The target is a LysM domain-containing protein from Bacillales: MLNLAMWEEGNTANKMFLPVPPESFPFEAPGRAETVEILGAGERIVFGGEKLETFTIESFFPRVHDPSYVTASKYLPPYASIEKLKGWKNSEKAFRVYCKEANINTTVVIENLNYDKERHGHIGDVWYTLELKVYKPPIYSRVFLRAKTTTPPKKKPTKKVALPRTYTVKKGDQLGKLAVAYYGKADYLKIYNANKKVIDAENKKRKAKSKYTIYPGQKLTIPK

The starting design is a 92-residue minibinder: SIFPEPSEEEKERLRENSKDGMILVDMAKNEDGELIGVEISYYKDGEVKRVDAGGDVDKAEEIILNIFSDDMDKAYEIRDQFREKYEEFINQ

Predicted structure:
């Protein structure tokens, strides 16, 4: 028998059964390659990791326990089940979807919940569609870094000149060191952004390993 | 912050090694290998400070150079170690 359950990820006390298993478990796995329309150029294929797999559960919460299609012995009444799912959707939490028999053990987020309160006949069932996205947690790293050689603090850099100005790069200059000399801080992106065209062109020409490399003879604007 | 606070042991290690120029670097990537977070922790002025660079490796490098701006040879040494660890992390 299919036992379909959901619970808050990391909190199995916040659990519910979906007592009527859906007829199928449609997963939609959009590829990393997507077709996009580019004005004046037609469709092109791009590669990106933007789309997550989707997983849809379409079923109902029964008013009456009927063992011909109900697989759980314990479950909430229809409206209580819907209110729980609405609360979960609004919580912005991750949930585990588990069905051993269908080989489902997946972390998801609830994207959407549709339900139909109106039912034909005298049955108080509530029909629902639960739209889920597969959630994949980030990969983490934590490392210590340290200097292996220590030197005494160098002389405090002081340049008392009006800015903006033009500076001609000398041998041994680095953007970070220039920033310290002019600003008292290593705000080197400020200098880079003011000179992006000149710096990028030379680094491309020389196939430099860093886009922030500067070379003797380059004329840079040091912004205010 | 998407990163847990450094443990008391990690904070003590930062304190004990602050004169050697130690930092703690947190990195996160999504399953597609895209950097989504960098945070740098270091000891200064009697406390551990945490600086968020987001998913911006260039901002993280600038933060490192600023932390050690009174010893730019040390600053660039630590920045180069960071770039190496970042490349290892992002290419796994």
């Amino acid at each position: 028998m299919l036992n379909l359950a959901m619970w808050e990820e990391g909190n199995t006390a916040n659990k519910m059964f979906l007592p009527v298993p859906p007829e199928s478990f449609p997963f939609e796995a959009p590829g990393r390659a997507e077709t996009v329309e580019i004005l004046g150029a037609g469709e092109r294929i791009v590669f990106g990791g933007e789309k997550l797999e989707t997983f849809t559960i379409e079923s109902f919460f029964p008013r009456v326990h009927d063992p011909s299609y109900v697989t759980a012995s314990k479950y909430l009444p229809p409206y209580a089940s819907i209110e729980k799912l609405k609360g979960w959707k609004n919580s912005e939490k991750a949930f585990r979807v588990y069905c051993k028999e269908a080989n489902i053990n997946t972390t998801v987020v609830i994207e959407n919940l549709n339900y139909d309160k109106e039912r034909h006949g005298h049955i108080g069932d509530v029909w629902y569609t639960l739209e889920l996205k597969v959630y994949k947690p980030p990969i983490y790293s934590r490392v210590f870094l340290r200097a292996k050689t220590t030197t005494p603090p160098k002389k405090k850099p002081t340049k008392k000149v009006a800015l903006p100005r033009t500076y001609t790069v000398k041998k041994g200059d680095q953007l970070g060191k220039l920033a310290v000399a002019y600003y008292g801080k290593a705000d080197y992106l400020k200098i880079y952004n003011a000179n992006k065209k000149v710096i990028d062109a030379e680094n491309k020409k020389r196939k430099a390993k860093s886009k922030y490399t500067i070379y003797p003879g380059q004329k840079l604007t040091i912004p205010k | 912050s998407i990163f847990p606070e450094p443990s008391e042991e990690e904070k003590e290690r930062l304190r004990e090694n602050s004169k050697d120029g130690m930092i703690l670097v947190d990195m996160a990537k999504n399953e597609d290998g895209e950097l989504i977070g960098v945070e740098i922790s270091y000891y200064k002025d009697g406390e551990v400070k945490r600086v968020d660079a987001g998913g911006d490796v260039d901002k993280a490098e600038e933060i490192i150079l600023n932390i050690f701006s009174d010893d730019m040879d040390k600053a660039y040494e630590i920045r180069d170690q960071f770039r190496e660890k970042y490349e290892e992390f992002i290419n796994q």

The site centres on the target's strand from Ile139 to Leu145, which pairs with binder strand 1 through backbone hydrogen bonds. Binder helix 1 covers Phe144 and Arg146, helix 3 reaches Leu145, Ala147 and the target helix around Gly176, and helix 2 meets Tyr188 and Lys211. All structures and outcomes here are computed predictions, untested at the bench. Swaps are always in the binder, residues numbered above 92 are always the target's, and each round is compared with the incumbent, the best design so far.

Round 1 makes Arg13Ala, Lys29Leu, Glu31Gln and Asp32Glu, and is predicted to be harmless. Ala13 still touches Phe144, and Leu29 keeps the strand pairing with Ile139 while losing its side-chain contact. In the following loop, Gln31 hydrogen-bonds to the Pro137 backbone and Glu32 reaches the target's Phe47. With no net gain, the starting design stays.

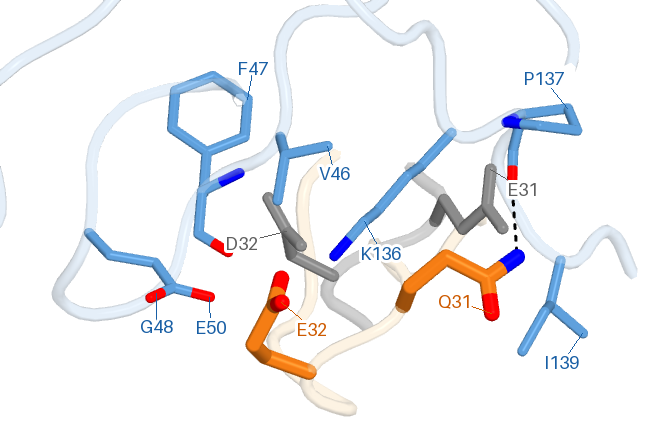
Glu31Gln and Asp32Glu near the target's Phe47, Lys136 and Pro137, with old side chains gray, new ones orange and target residues blue. Throughout, dashed lines are the polar contacts of just the one model drawn; the description keeps to bonds found in a majority of the models.

Round 2 pairs Glu10Arg with Arg83Met, which is predicted to be helpful and gives a new incumbent. In helix 1, position 10 trades a salt bridge with Arg142 for contact between like charges, still touching Phe144. In helix 3, Arg83 had no steady partner, whereas Met83 lies against Lys209. Methionine may suit the lysine's hydrocarbon stem, though the swaps share the credit.

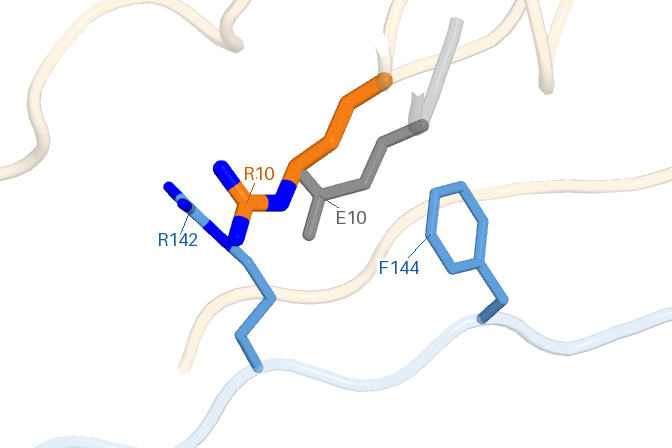
Glu10Arg beside the target's Arg142 and Phe144.

In round 3, Arg10Glu and Asp58Glu are predicted to be harmful. Glu10 restores the Arg142 salt bridge, and the longer Glu58 in helix 2 forms one with Lys211. However, binder Asp20 loses its backbone bond to Ala147, and Glu62 its hydrogen bond to Tyr212. Those losses may outweigh the charge pairs, as exposed salt bridges often contribute little.

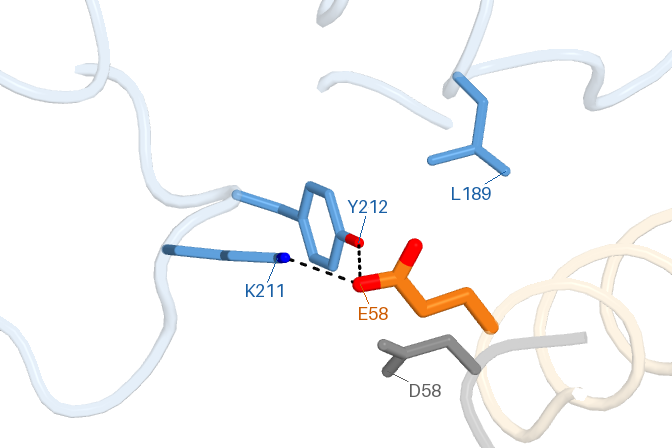
Asp58Glu with the target's Leu189, Lys211 and Tyr212.

Round 4 brings Arg13Glu, Met22Gln, Gly46Asp and Phe89Asp, a set predicted to be helpful, and all are carried forward. Glu13 and the loop residue Gln22 keep their predecessors' partners, Phe144 for both and Arg146 for Gln22, while Asp46 makes no steady contact. In helix 3, Phe89 rested across Ile139 to Ser141; Asp89 instead hydrogen-bonds to Ser141. That polar match may help, as may extra negative charge near a basic site.

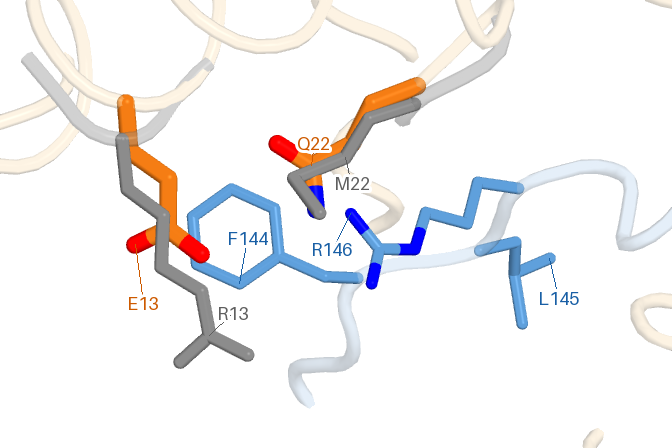
Met22Gln and Arg13Glu around the target's Phe144 and Arg146.

Round 5 tries Ala28Glu, Gln81Phe, Glu87Gln and Ile90Met, and the prediction is that they are very harmful. On strand 1, position 28 shifts from Tyr140 to Pro138. In helix 3, Phe81 lies against Leu145, Arg146 and Lys148 but cannot make glutamine's hydrogen bond to the Arg146 backbone. Gln87 leaves Lys209, and Met90 finds no steady partner. Covering a backbone polar group without bonding to it is one plausible cost.

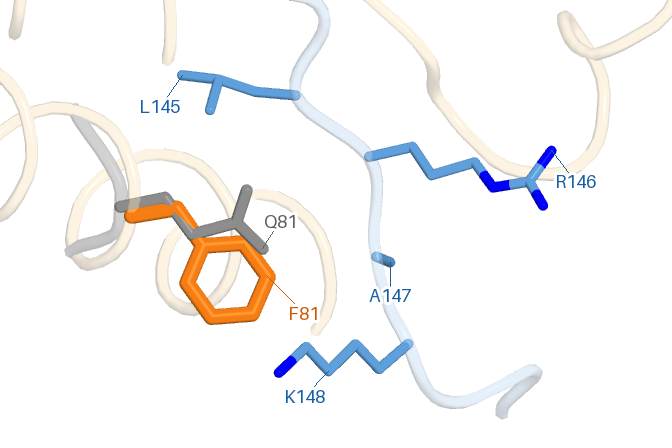
Gln81Phe beside the target's Leu145 to Lys148.

Glu31Met and Phe82Trp, in round 6, are predicted to be harmless. Met31 stays against Lys136 without glutamate's hydrogen bond to its backbone. In helix 3, the larger Trp82 settles onto Leu145, which phenylalanine only grazed, while binder Val25 loses that contact. Gains and losses may cancel, and neither swap is kept.

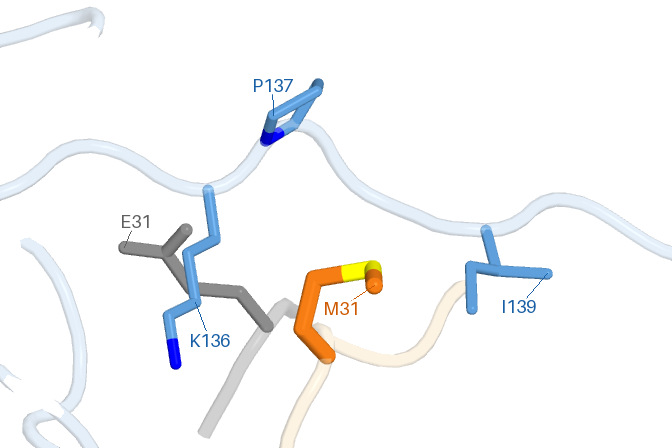
Glu31Met near the target's Lys136, Pro137 and Ile139, with the old binder overlaid on the new pose.

Round 7 combines Arg10Met, Met27Phe, Glu61Arg and Ser69Ala, and is predicted to be strongly harmful. Met10 and Phe27 keep the same partners, and loop position 69 remains marginal. The clearer change is in helix 2, where Arg61 lacks glutamate's hydrogen bond to Ser210 and binder Glu62 lets go of Tyr212. A positive charge probably sits badly near Lys209 and Lys211.

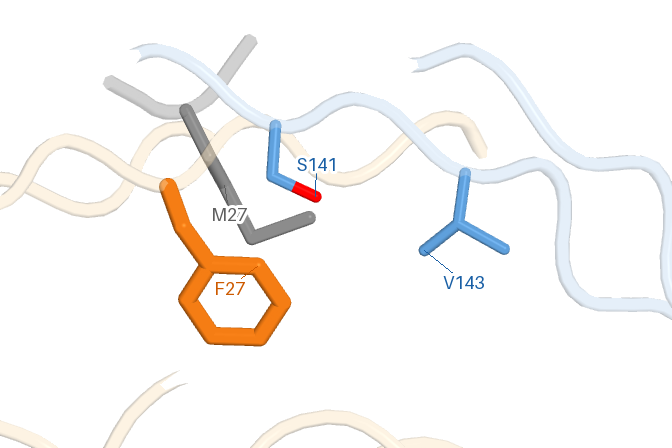
Met27Phe beside the target's Ser141 and Val143.

For round 8, Gly33Asn, Phe82Trp and Glu84Lys are predicted to be helpful, and they join the incumbent. Trp82 again meets Leu145 as binder Val25 loses it. Neither loop position 33 nor helix position 84 holds the target, before or after. Since Trp82 also appears in the neutral round 6, the contacts alone don't explain the gain.

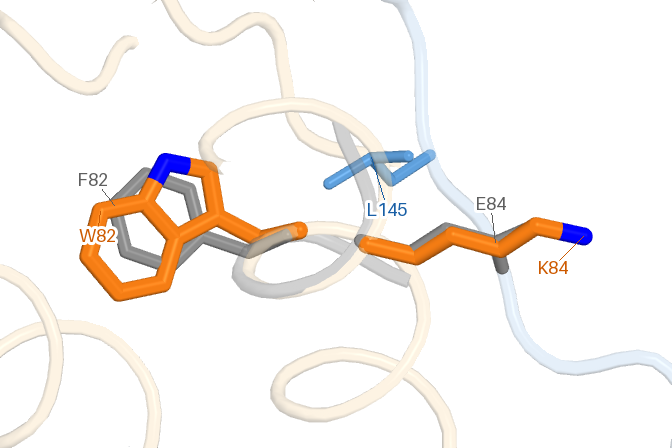
Phe82Trp and Glu84Lys, shown with the target's Leu145.

Round 9 makes Glu13Asp, Asp20Leu, Ile36Met and Met83Leu, a harmless set by prediction. The shorter Asp13 leaves Phe144, and Leu83 only brushes Lys209 and Ser210, where methionine rested. At the end of helix 1, Leu20 replaces the Arg146 salt bridge with nonpolar contact to Arg146 and Thr149, keeping the backbone bond to Ala147. Met36 on strand 2 still touches Pro138. The salt bridge looks replaceable, but the incumbent stands.

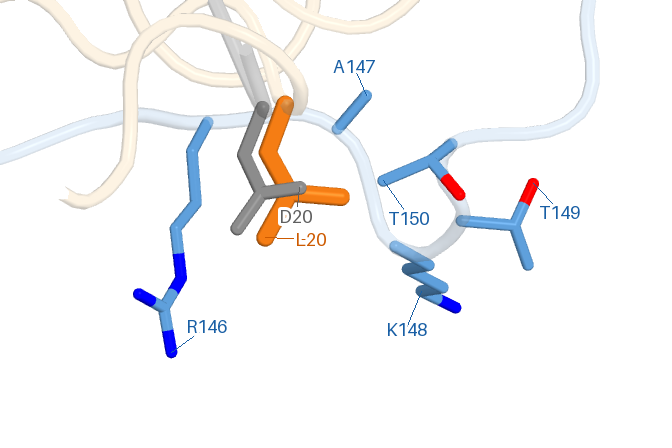
Asp20Leu beside the target's Arg146, Ala147 and Thr149.

Round 10 reverts two positions with Gln22Met and Met83Arg, and is predicted to be harmful. Met22 touches Phe144 and Arg146 just as glutamine does. Arg83 hydrogen-bonds to the Lys209 backbone but no longer lies along that residue. Together with rounds 2 and 9, this suggests that an uncharged side chain suits this lysine-rich loop better than arginine, though position 22 may contribute.

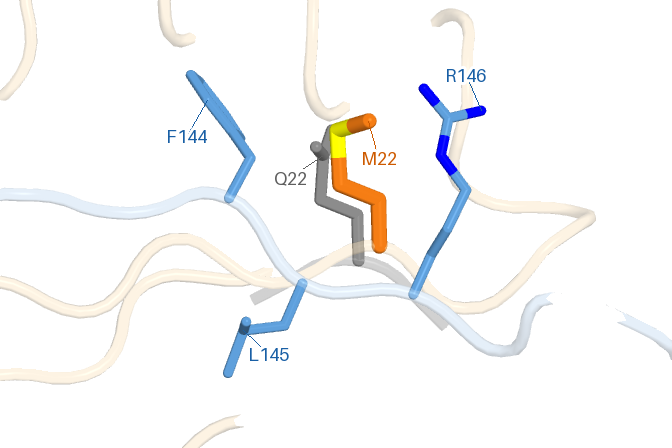
Gln22Met next to the target's Phe144, Leu145 and Arg146.

In round 11, Glu31Lys, Tyr76Leu and Ile78Phe are predicted to be severely harmful. No reliable bound arrangement emerges, so only the old contacts offer clues. In helix 3, Tyr76 lies against Gln174, Gly176 and Lys177 and hydrogen-bonds to the Gly176 backbone, which a leucine side chain cannot do. Ile78 fits against Leu145 to Ala147, where a ring may be too bulky. Lys31 would also put a like charge by Lys136.

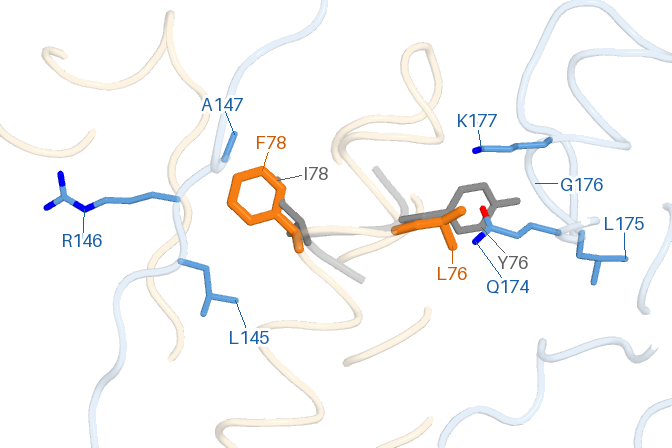
Ile78Phe and Tyr76Leu near the target's Leu145 to Ala147 and Gln174 to Lys177.

Round 12 introduces Gln22Ala, Met72Phe and Asp89Leu, with a very harmful predicted effect. Ala22 keeps Phe144 but falls short of Arg146, and Leu89 touches Ser141 without a hydrogen bond. Early in helix 3, Phe72 stays on Gly176 but exchanges Ala186 for Val180, while binder Tyr76 loses Lys177. The rigid ring may fit less well than flexible methionine, though any of these changes could matter.

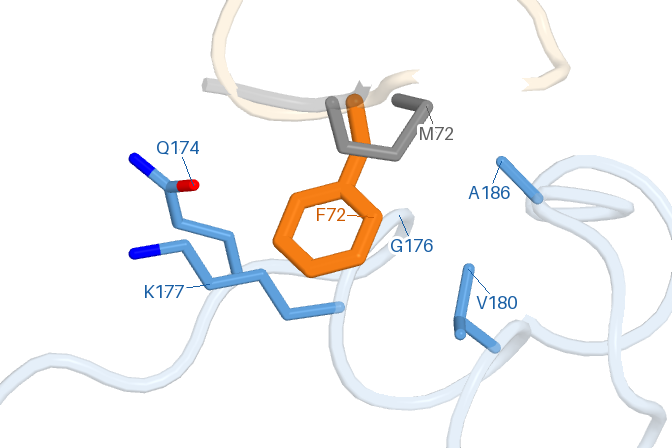
Met72Phe among the target's Gly176, Lys177, Val180 and Ala186.

Val25Thr, Ala28Phe, Glu62Tyr and Lys85Tyr make up round 13 and are predicted to be highly harmful. The model cannot place this binder with confidence. In the incumbent, Val25 pairs with Val143, Ala28 touches Tyr140, Glu62 hydrogen-bonds to Tyr212 and Lys85 rests on Val143. The new rings could crowd the interface, and threonine adds polarity to the paired strand, but the cause is unresolved.

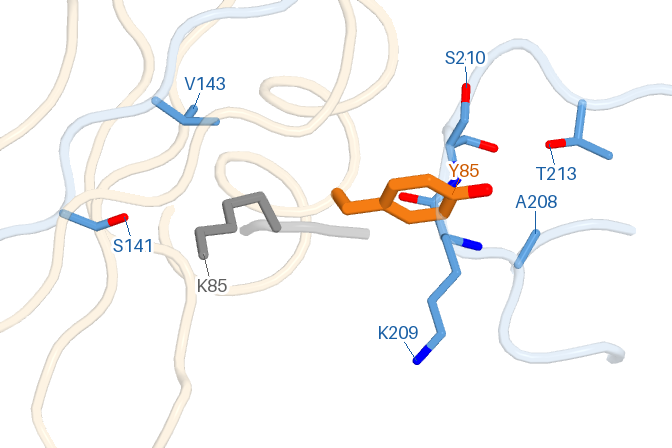
Lys85Tyr near the target's Ser141, Val143 and Lys209, with the variant overlaid on the earlier design's pose.

Round 14 pairs Leu14Phe with Glu61Gln and is predicted to be harmful. Phe14 still meets Phe144, but its helix 1 neighbours Arg10 and Glu13 lose that contact, and Asn17 loses its hydrogen bond to Arg146. Gln61 keeps the Ser210 bond but gives up Tyr212 and its own charge. The ring may be nudging helix 1 away, and, as in round 7, the acid at 61 may be missed.

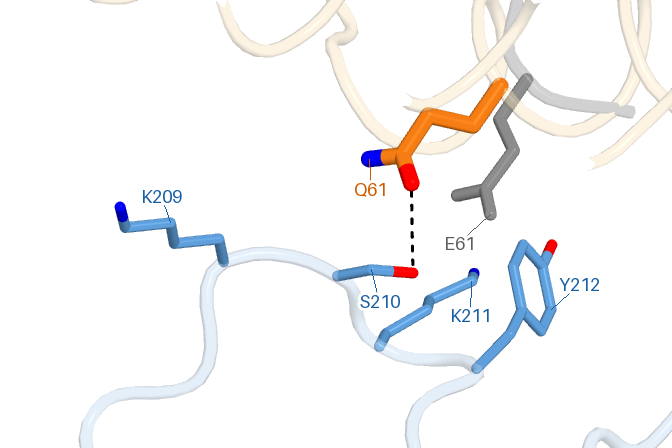
Glu61Gln beside the target's Lys209 to Tyr212.

Round 15 makes Phe3Ser, Leu24Phe, Glu77Arg and Asp89Tyr, which are predicted to be very harmful. Near the N-terminus, Ser3 loses phenylalanine's contact with Tyr140. Phe24 on strand 1 keeps Arg142 and Phe144, but binder Leu14 and Gln22 come off Phe144, suggesting crowding. Arg77 in helix 3 still bonds to the Lys148 backbone but no longer rests against that like-charged residue. Tyr89 hydrogen-bonds to the Ile139 backbone instead of Ser141.

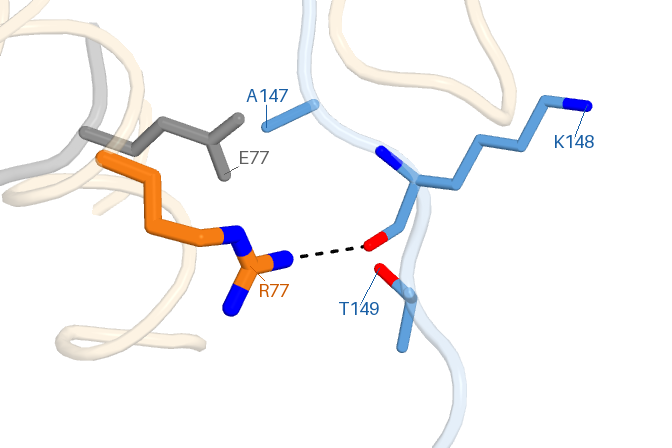
Glu77Arg with the target's Ala147, Lys148 and Thr149.

The best design is the round 8 incumbent, predicted to be far better than the start and to have a confidently modelled interface. It carries Glu10Arg, Arg13Glu, Met22Gln, Gly33Asn, Gly46Asp, Phe82Trp, Arg83Met, Glu84Lys and Phe89Asp: SIFPEPSEERKEELRENSKDGQILVDMAKNEDNELIGVEISYYKDDEVKRVDAGGDVDKAEEIILNIFSDDMDKAYEIRDQWMKKYEEDINQ

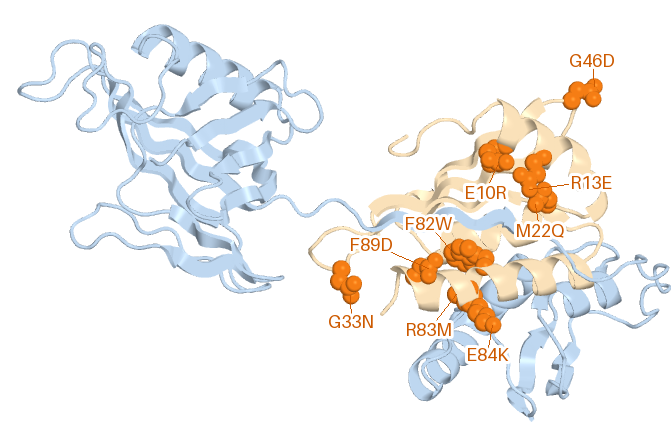
The whole final complex, with the target pale blue, the binder pale orange and side chains that differ from the start as orange spheres.

Because the swaps come in groups, advice on any one position is an inference. The predictions favor keeping the backbone pairing of binder residues 23, 25, 27 and 29 with the target's strand. Around it they favor aliphatic side chains at binder positions 14 and 24 for Phe144, 78 for Leu145 to Ala147, 72 for Gly176 and 83 for Lys209. Position 28 seems best kept small, while rings suit position 3 against Tyr140 and position 82 against Leu145.

They also favor the hydrogen-bonding side chains of binder Tyr76, Gln81 and Asp89, which engage the Gly176 backbone, the Arg146 backbone and Ser141, along with acids at 61, 62 and 77 near the target's lysines. Positions 13 and 20 appear more forgiving. What they disfavor is arginine at 61, 77 or 83, new aromatic bulk where a smaller side chain already fits, and salt bridges gained at the expense of existing hydrogen bonds.